The binder covers a patch of a BON domain-containing protein where a strand runs into a loop beside a helix. The patch offers both positively charged arginines and hydrophobic side chains.

Target sequence: MVFKAATFHGTELYLESEQARRSALESAVANALAVAGGIDASDVTVTAAGQEIRLDGSVATLQEVRRATAVAESIRGVRLVRNRIVVG

Starting nanobody: QVQLVESGGGLVQAEGSLRLSCLVSGDVFSINPIGWYRQAPGKQREFVARIFPGGDTEYADSVRGRFTISKDNSKKTLYLQMGSLQPEDTAVYYCRLFGREDYWGQGTQVTVSS

Predicted structure:
Amino acid sequence: MVFKAATFHGTELYLESEQARRSALESAVANALAVAGGIDASDVTVTAAGQEIRLDGSVATLQEVRRATAVAESIRGVRLVRNRIVVG
Amino acid sequence: QVQLVESGGGLVQAEGSLRLSCLVSGDVFSINPIGWYRQAPGKQREFVARIFPGGDTEYADSVRGRFTISKDNSKKTLYLQMGSLQPEDTAVYYCRLFGREDYWGQGTQVTVSS
Repeated sequence: MVFKAATFHGTELYLESEQARRSALESAVANALAVAGGIDASDVTVTAAGQEIRLDGSVATLQEVRRATAVAESIRGVRLVRNRIVVG
Repeated sequence: QVQLVESGGGLVQAEGSLRLSCLVSGDVFSINPIGWYRQAPGKQREFVARIFPGGDTEYADSVRGRFTISKDNSKKTLYLQMGSLQPEDTAVYYCRLFGREDYWGQGTQVTVSS
């Protein structure tokens, strides 16, 4: 286990903290989609910008498109979901 | 078979407004992205706006803030609300359904007079 930057103050710590938060949000949404019932999200890509989540890729049904938004919206820290998933 | 029929075009004064409609036959309306393109005389056809099955929208920079794309799944109808129209918006407007095969309407003429 390596703890770097956590003991420093300044711009570097802020940038690493912001990147870590964005990666954690992306991971949380991606993991939630992977385990959610009612959707096969294997072709869904999750991108975070701040507290906004963009969903891209494809699913088999319109019900799954709607399901993806609902799952992403349920994750703490997500303020807005932009769903660009296509069916097919 | 999928058919797209545009309507609502016409002659309008600069700074005016117009709403285009595109009626889509068939069950593919709700599951595909659908949008608008336009072509002015002597120019290439250009993207105007698109709406995705999940509700997100995308606009060309030249129309953002002035045009609003929307759809009504129950009526299988795509809309384009055009505001603050300028002479450079004069074009034939085409509806496009983005599926495995692309489907296009016949187009509707919009003419903006100065």

Numbering is sequential along each chain, not by an antibody scheme. Initially, I31 and P33 in the binder's CDR1 loop rest against target V87 and V86, respectively. In CDR2, F52 lies against target R84, D56 forms salt bridges with target R82 and R84, and T57 makes a backbone hydrogen bond to R82. All structures and changes in binding here come from computation, not measurement. Every substitution is in the binder, and each variant is compared with the current lead, initially this starting design.

Q: Can I order P to N at position 33 with D to E at 56 without losing binding?

A: No, predicted binding drops. The variant cannot be placed reliably, so the fate of the contacts with target V86, R82 and R84 is unknown.

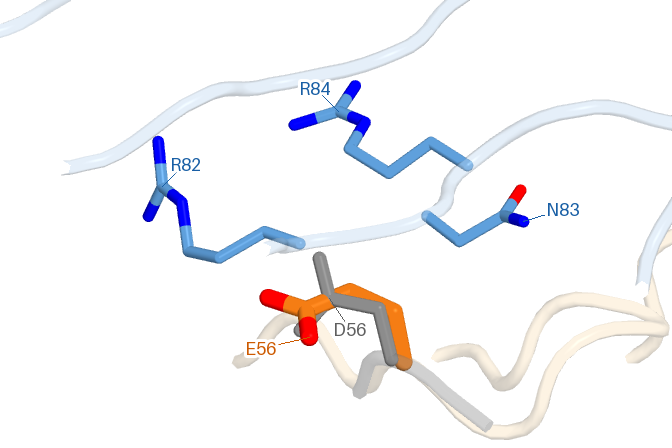
D to E at 56 near target R82, N83 and R84, with the old side chain gray, the new orange and target residues blue. Only one of the repeated predictions is pictured each time, with dashes for its possible hydrogen bonds; the text follows the consensus of the predictions, so the two can differ.

Q: Does P to L at position 53 with E to K at 58 gain or lose affinity?

A: It loses predicted affinity. Binder P53 grazes target L62, V65 and I85, and E58 grazes target R84. Lysine might repel that arginine, but no dependable pose confirms this.

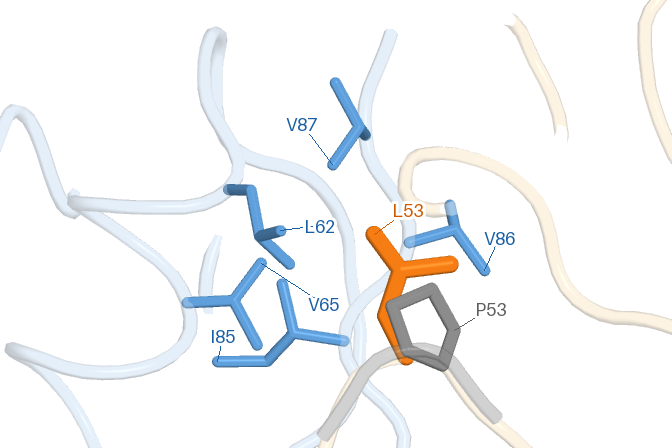
P to L at 53, overlaid on the lead's pose, near target L62, V65 and I85.

Q: How would you categorise G to D at position 55 with D to R at 56?

A: Affinity-reducing, by prediction. Binder G55 skims target N83, while D56 pairs with target R82 and R84. Adding another arginine plausibly brings repulsion, though the variant's placement is uncertain.

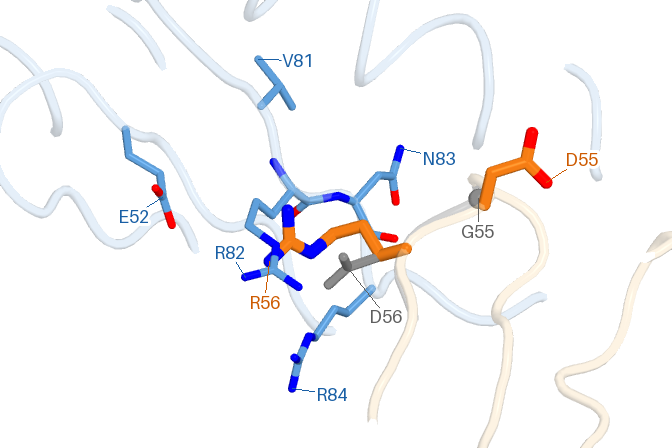
G to D at 55 and D to R at 56, overlaid on the lead's pose, near target R82, N83 and R84.

Q: Can I safely order P to E at position 33 with G to D at 54?

A: No, binding is expected to fall. No clear pose emerges. Both substitutions put charge near hydrophobic residues, target V86 and V65 respectively, which may be costly.

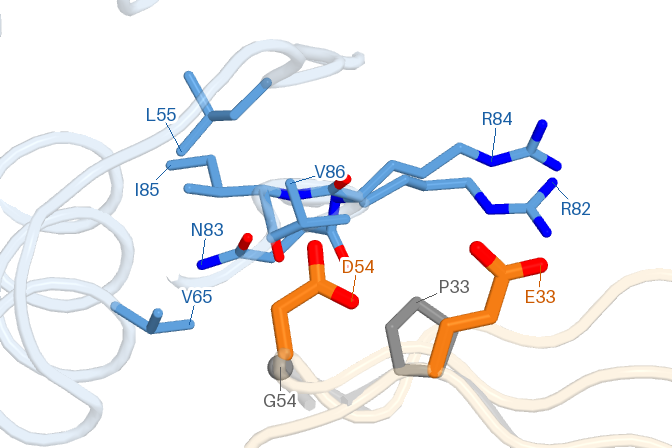
P to E at 33 and G to D at 54, overlaid on the lead's pose, near target V65, N83 and V86.

Q: Could you tell me whether F to H at position 52 with D to E at 56 gains affinity or loses it?

A: It loses computed affinity. Histidine offers less surface than phenylalanine for target R84 to lie against, but without a trustworthy pose that explanation is tentative.

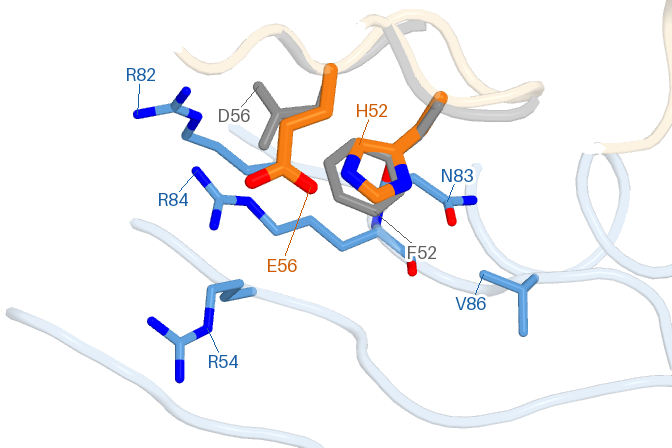
F to H at 52 and D to E at 56, overlaid on the lead's pose, near target R82 and R84.

Q: Which category fits I to F at position 31 with F to W at 52?

A: Strongly affinity-enhancing in the prediction, and this becomes the current lead. Binder F31 keeps isoleucine's contact with target V87 and adds a hydrogen bond between their backbones. Binder W52 still meets target R84, where its broader ring may better suit arginine's flat, charged end. Neither substitution can be credited alone.

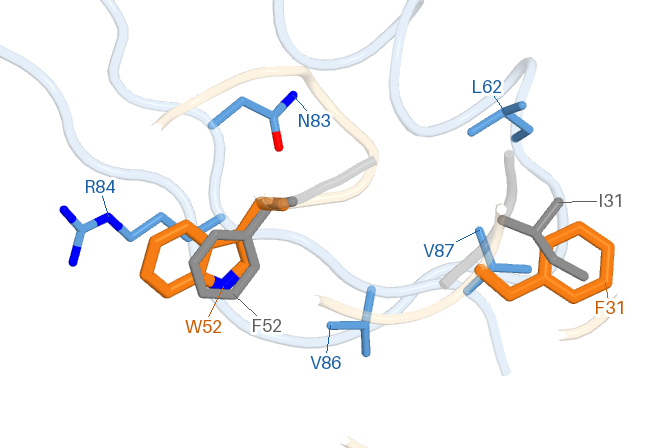
I to F at 31 and F to W at 52 near target R84 and V87.

Q: Will binding survive W to Y at position 52 with D to E at 56?

A: It is predicted to drop sharply. Binder Y52 stays against target R84, but the longer E56 loses both salt bridges, resting on target R82 and N83. New contacts, binder P53 against target V86 and a salt bridge from binder E58 to R84, apparently fail to compensate.

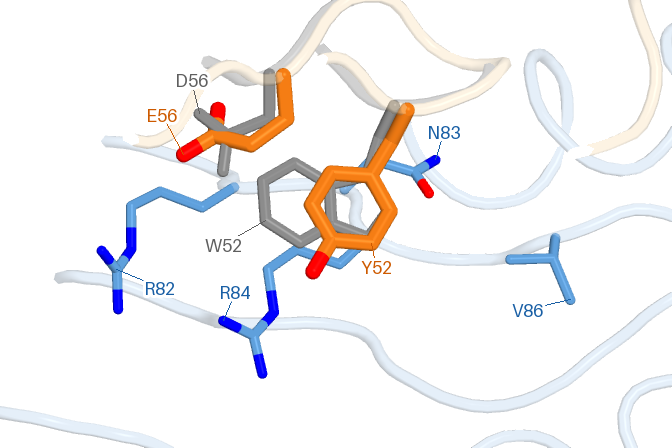
W to Y at 52 and D to E at 56 near target R82, N83 and R84.

Q: Is affinity gained or lost with N to F at position 32 and P to A at 53?

A: Much predicted affinity is lost. The original residues only brush the target's hydrophobic patch, and the variant finds no convincing pose, so contacts do not explain the loss.

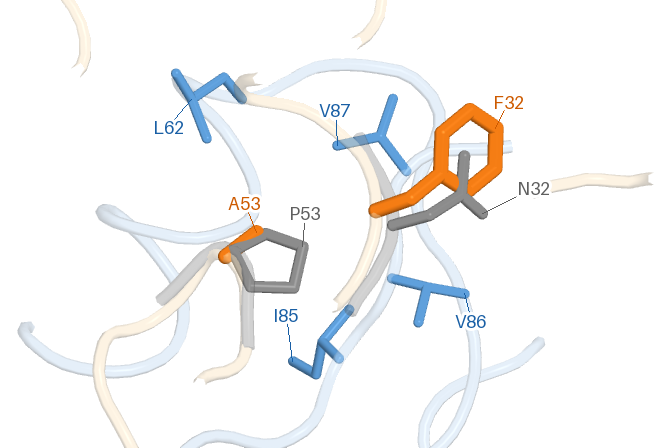
N to F at 32 and P to A at 53 near target L62, V86 and V87.

Q: How would you classify S to F at position 30 with E to G at 101?

A: About affinity-neutral, as modelled, so the current lead stays. Like serine, binder F30 only grazes target L62. Position 101, in CDR3, makes no lasting contact either way.

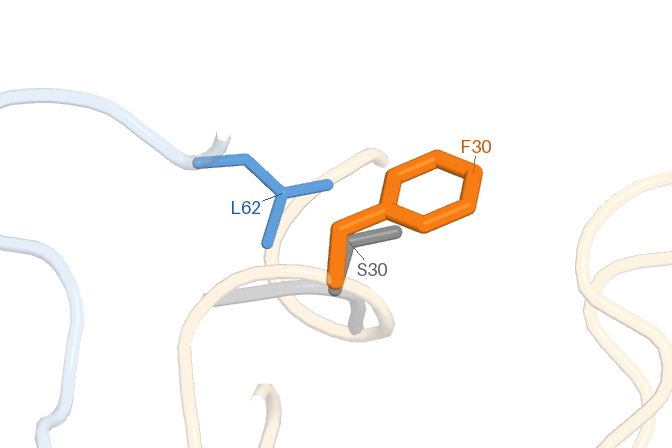
S to F at 30 near target L62.

Q: Can I order G to P at position 54 with D to E at 56 without worry?

A: No, predicted binding falls steeply. Binder G54 lightly touches target V65 and N83. Rigid proline may distort the loop there, although no reliable pose shows this.

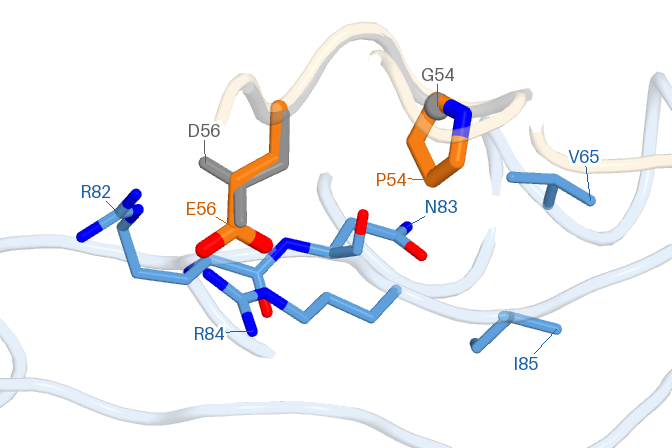
G to P at 54 and D to E at 56, overlaid on the lead's pose, near target V65, R82 and R84.

Q: Does F to M at position 31 with G to N at 54 raise or lower affinity?

A: It greatly lowers predicted affinity. The ring against target V87 and a flexible glycine both disappear. Either could matter, and the variant's placement is unresolved.

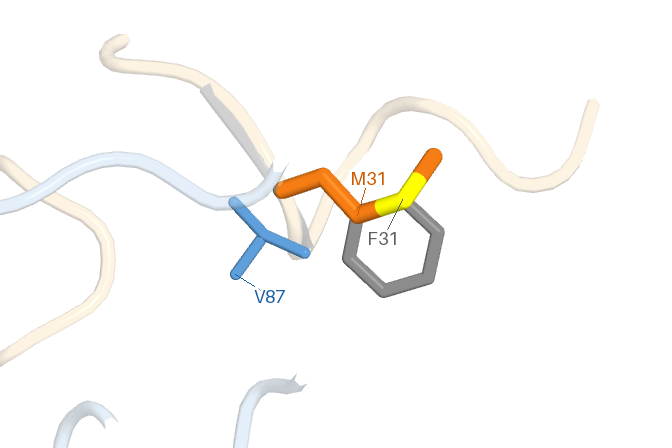
F to M at 31, overlaid on the lead's pose, near target V87.

Q: How would you categorise G to P at position 54 with D to T at 56?

A: Strongly affinity-reducing, by computation. Threonine cannot form aspartate's salt bridges with target R82 and R84, and no firm pose emerges. Every replacement of binder G54 so far fares poorly, but always alongside another substitution.

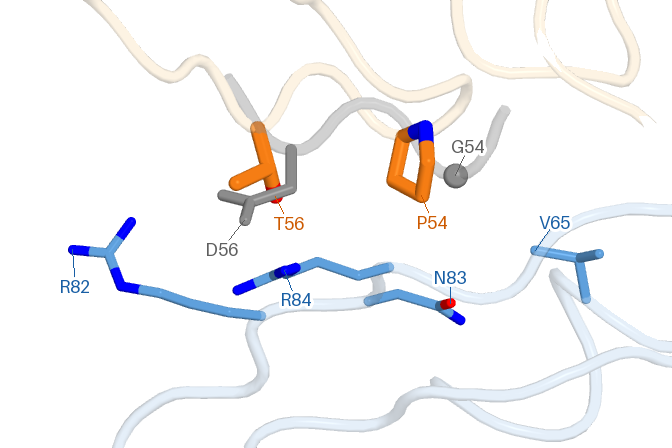
G to P at 54 and D to T at 56 near target V65, R82 and R84.

Q: Can I order S to Y at position 30 with P to I at 53 and keep binding?

A: No, binding is expected to weaken. Binder Y30 still only skims target L62, while I53 presses against target V65 and V86. Binder F31, W52 and E58 also gain packing, but F31 loses its backbone hydrogen bond to target V87, which may outweigh those gains.

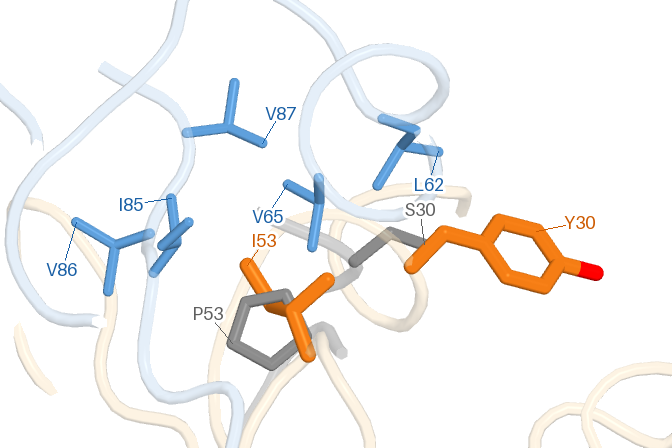
S to Y at 30 and P to I at 53 near target L62, V65 and V86.

Q: Could you tell me whether S to F at position 30 with P to A at 33 loses or gains affinity?

A: It gains predicted affinity and becomes the current lead. Binder F30 brushes target V87 as well as L62. The smaller A33 eases off target V86, and binder N32 settles against it. Because F30 appeared earlier in a neutral variant, alanine may be what helps, though neither is tested alone.

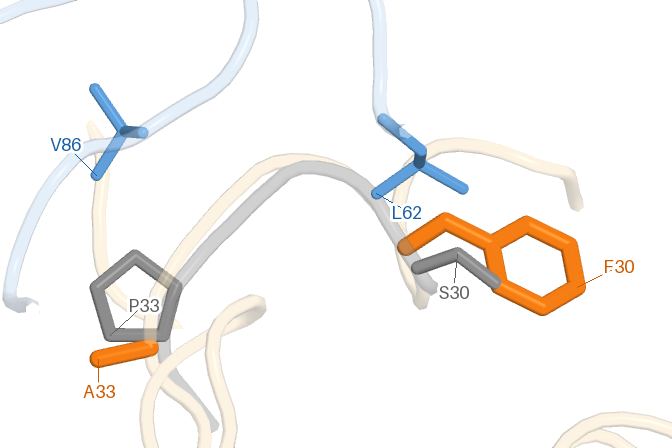
S to F at 30 and P to A at 33 near target L62 and V86.

Q: Which category fits F to W at position 31 with D to Q at 56?

A: Strongly affinity-reducing, as predicted. Binder W31 preserves the packing and hydrogen bond with target V87. However, Q56 loses the salt bridges and leaves target R84, resting on R82 and N83, while binder N32 loses its hold on target V86. These losses may explain the fall.

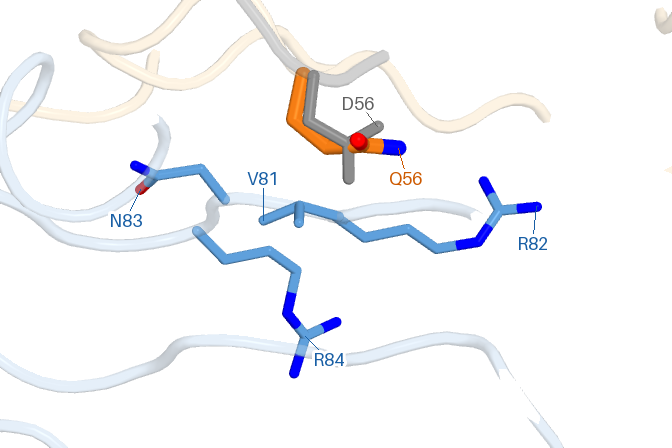
D to Q at 56 near target R82, N83 and R84.

Q: Can I order D to L at position 56 with T to E at 57 without losing binding?

A: Yes, predicted binding improves, making this the current lead. Binder L56 gives up the salt bridges but lies against target R82, N83 and R84, perhaps suiting the arginines' hydrocarbon stems. Position 57 has no stable contact just before or after the change. Binder F31 also gains packing with target L62, and W52 with target V86.

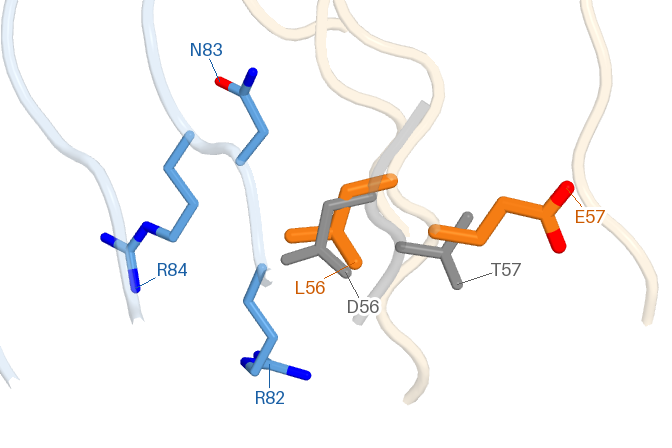
D to L at 56 and T to E at 57 near target R82, N83 and R84.

The best design overall carries F30, F31, A33, W52, L56 and E57. Its interface is confidently modelled, and it is predicted to bind far better than the start.

Final sequence: QVQLVESGGGLVQAEGSLRLSCLVSGDVFFFNAIGWYRQAPGKQREFVARIWPGGLEEYADSVRGRFTISKDNSKKTLYLQMGSLQPEDTAVYYCRLFGREDYWGQGTQVTVSS

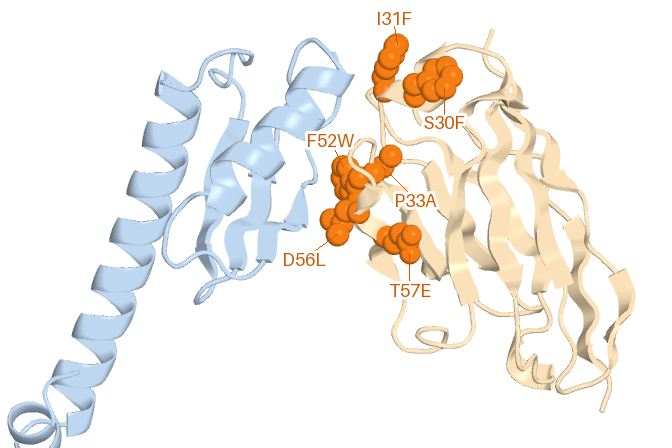
The final complex, with the target pale blue, the binder pale orange and side chains that differ from the start as orange spheres.

The predictions favor aromatic residues at binder positions 30 and 31 against target L62, with F31 also packing and backbone-bonding to target V87. A small residue at 33 accompanies binder N32's contact with target V86, and a broad tryptophan at 52 spans target R84 and V86.

At binder position 56, staying against target R84 seems more important than charge. Aspartate and leucine do so, whereas glutamate and glutamine, where they can be placed, do not. In the final design, binder E58 supplies the salt bridges to target R82 and R84.

Because substitutions come in pairs, the cautions are tentative. The predictions disfavor positive charge at binder positions 56 and 58, replacing P53 or G54, and extra packing that costs the backbone hydrogen bond to target V87.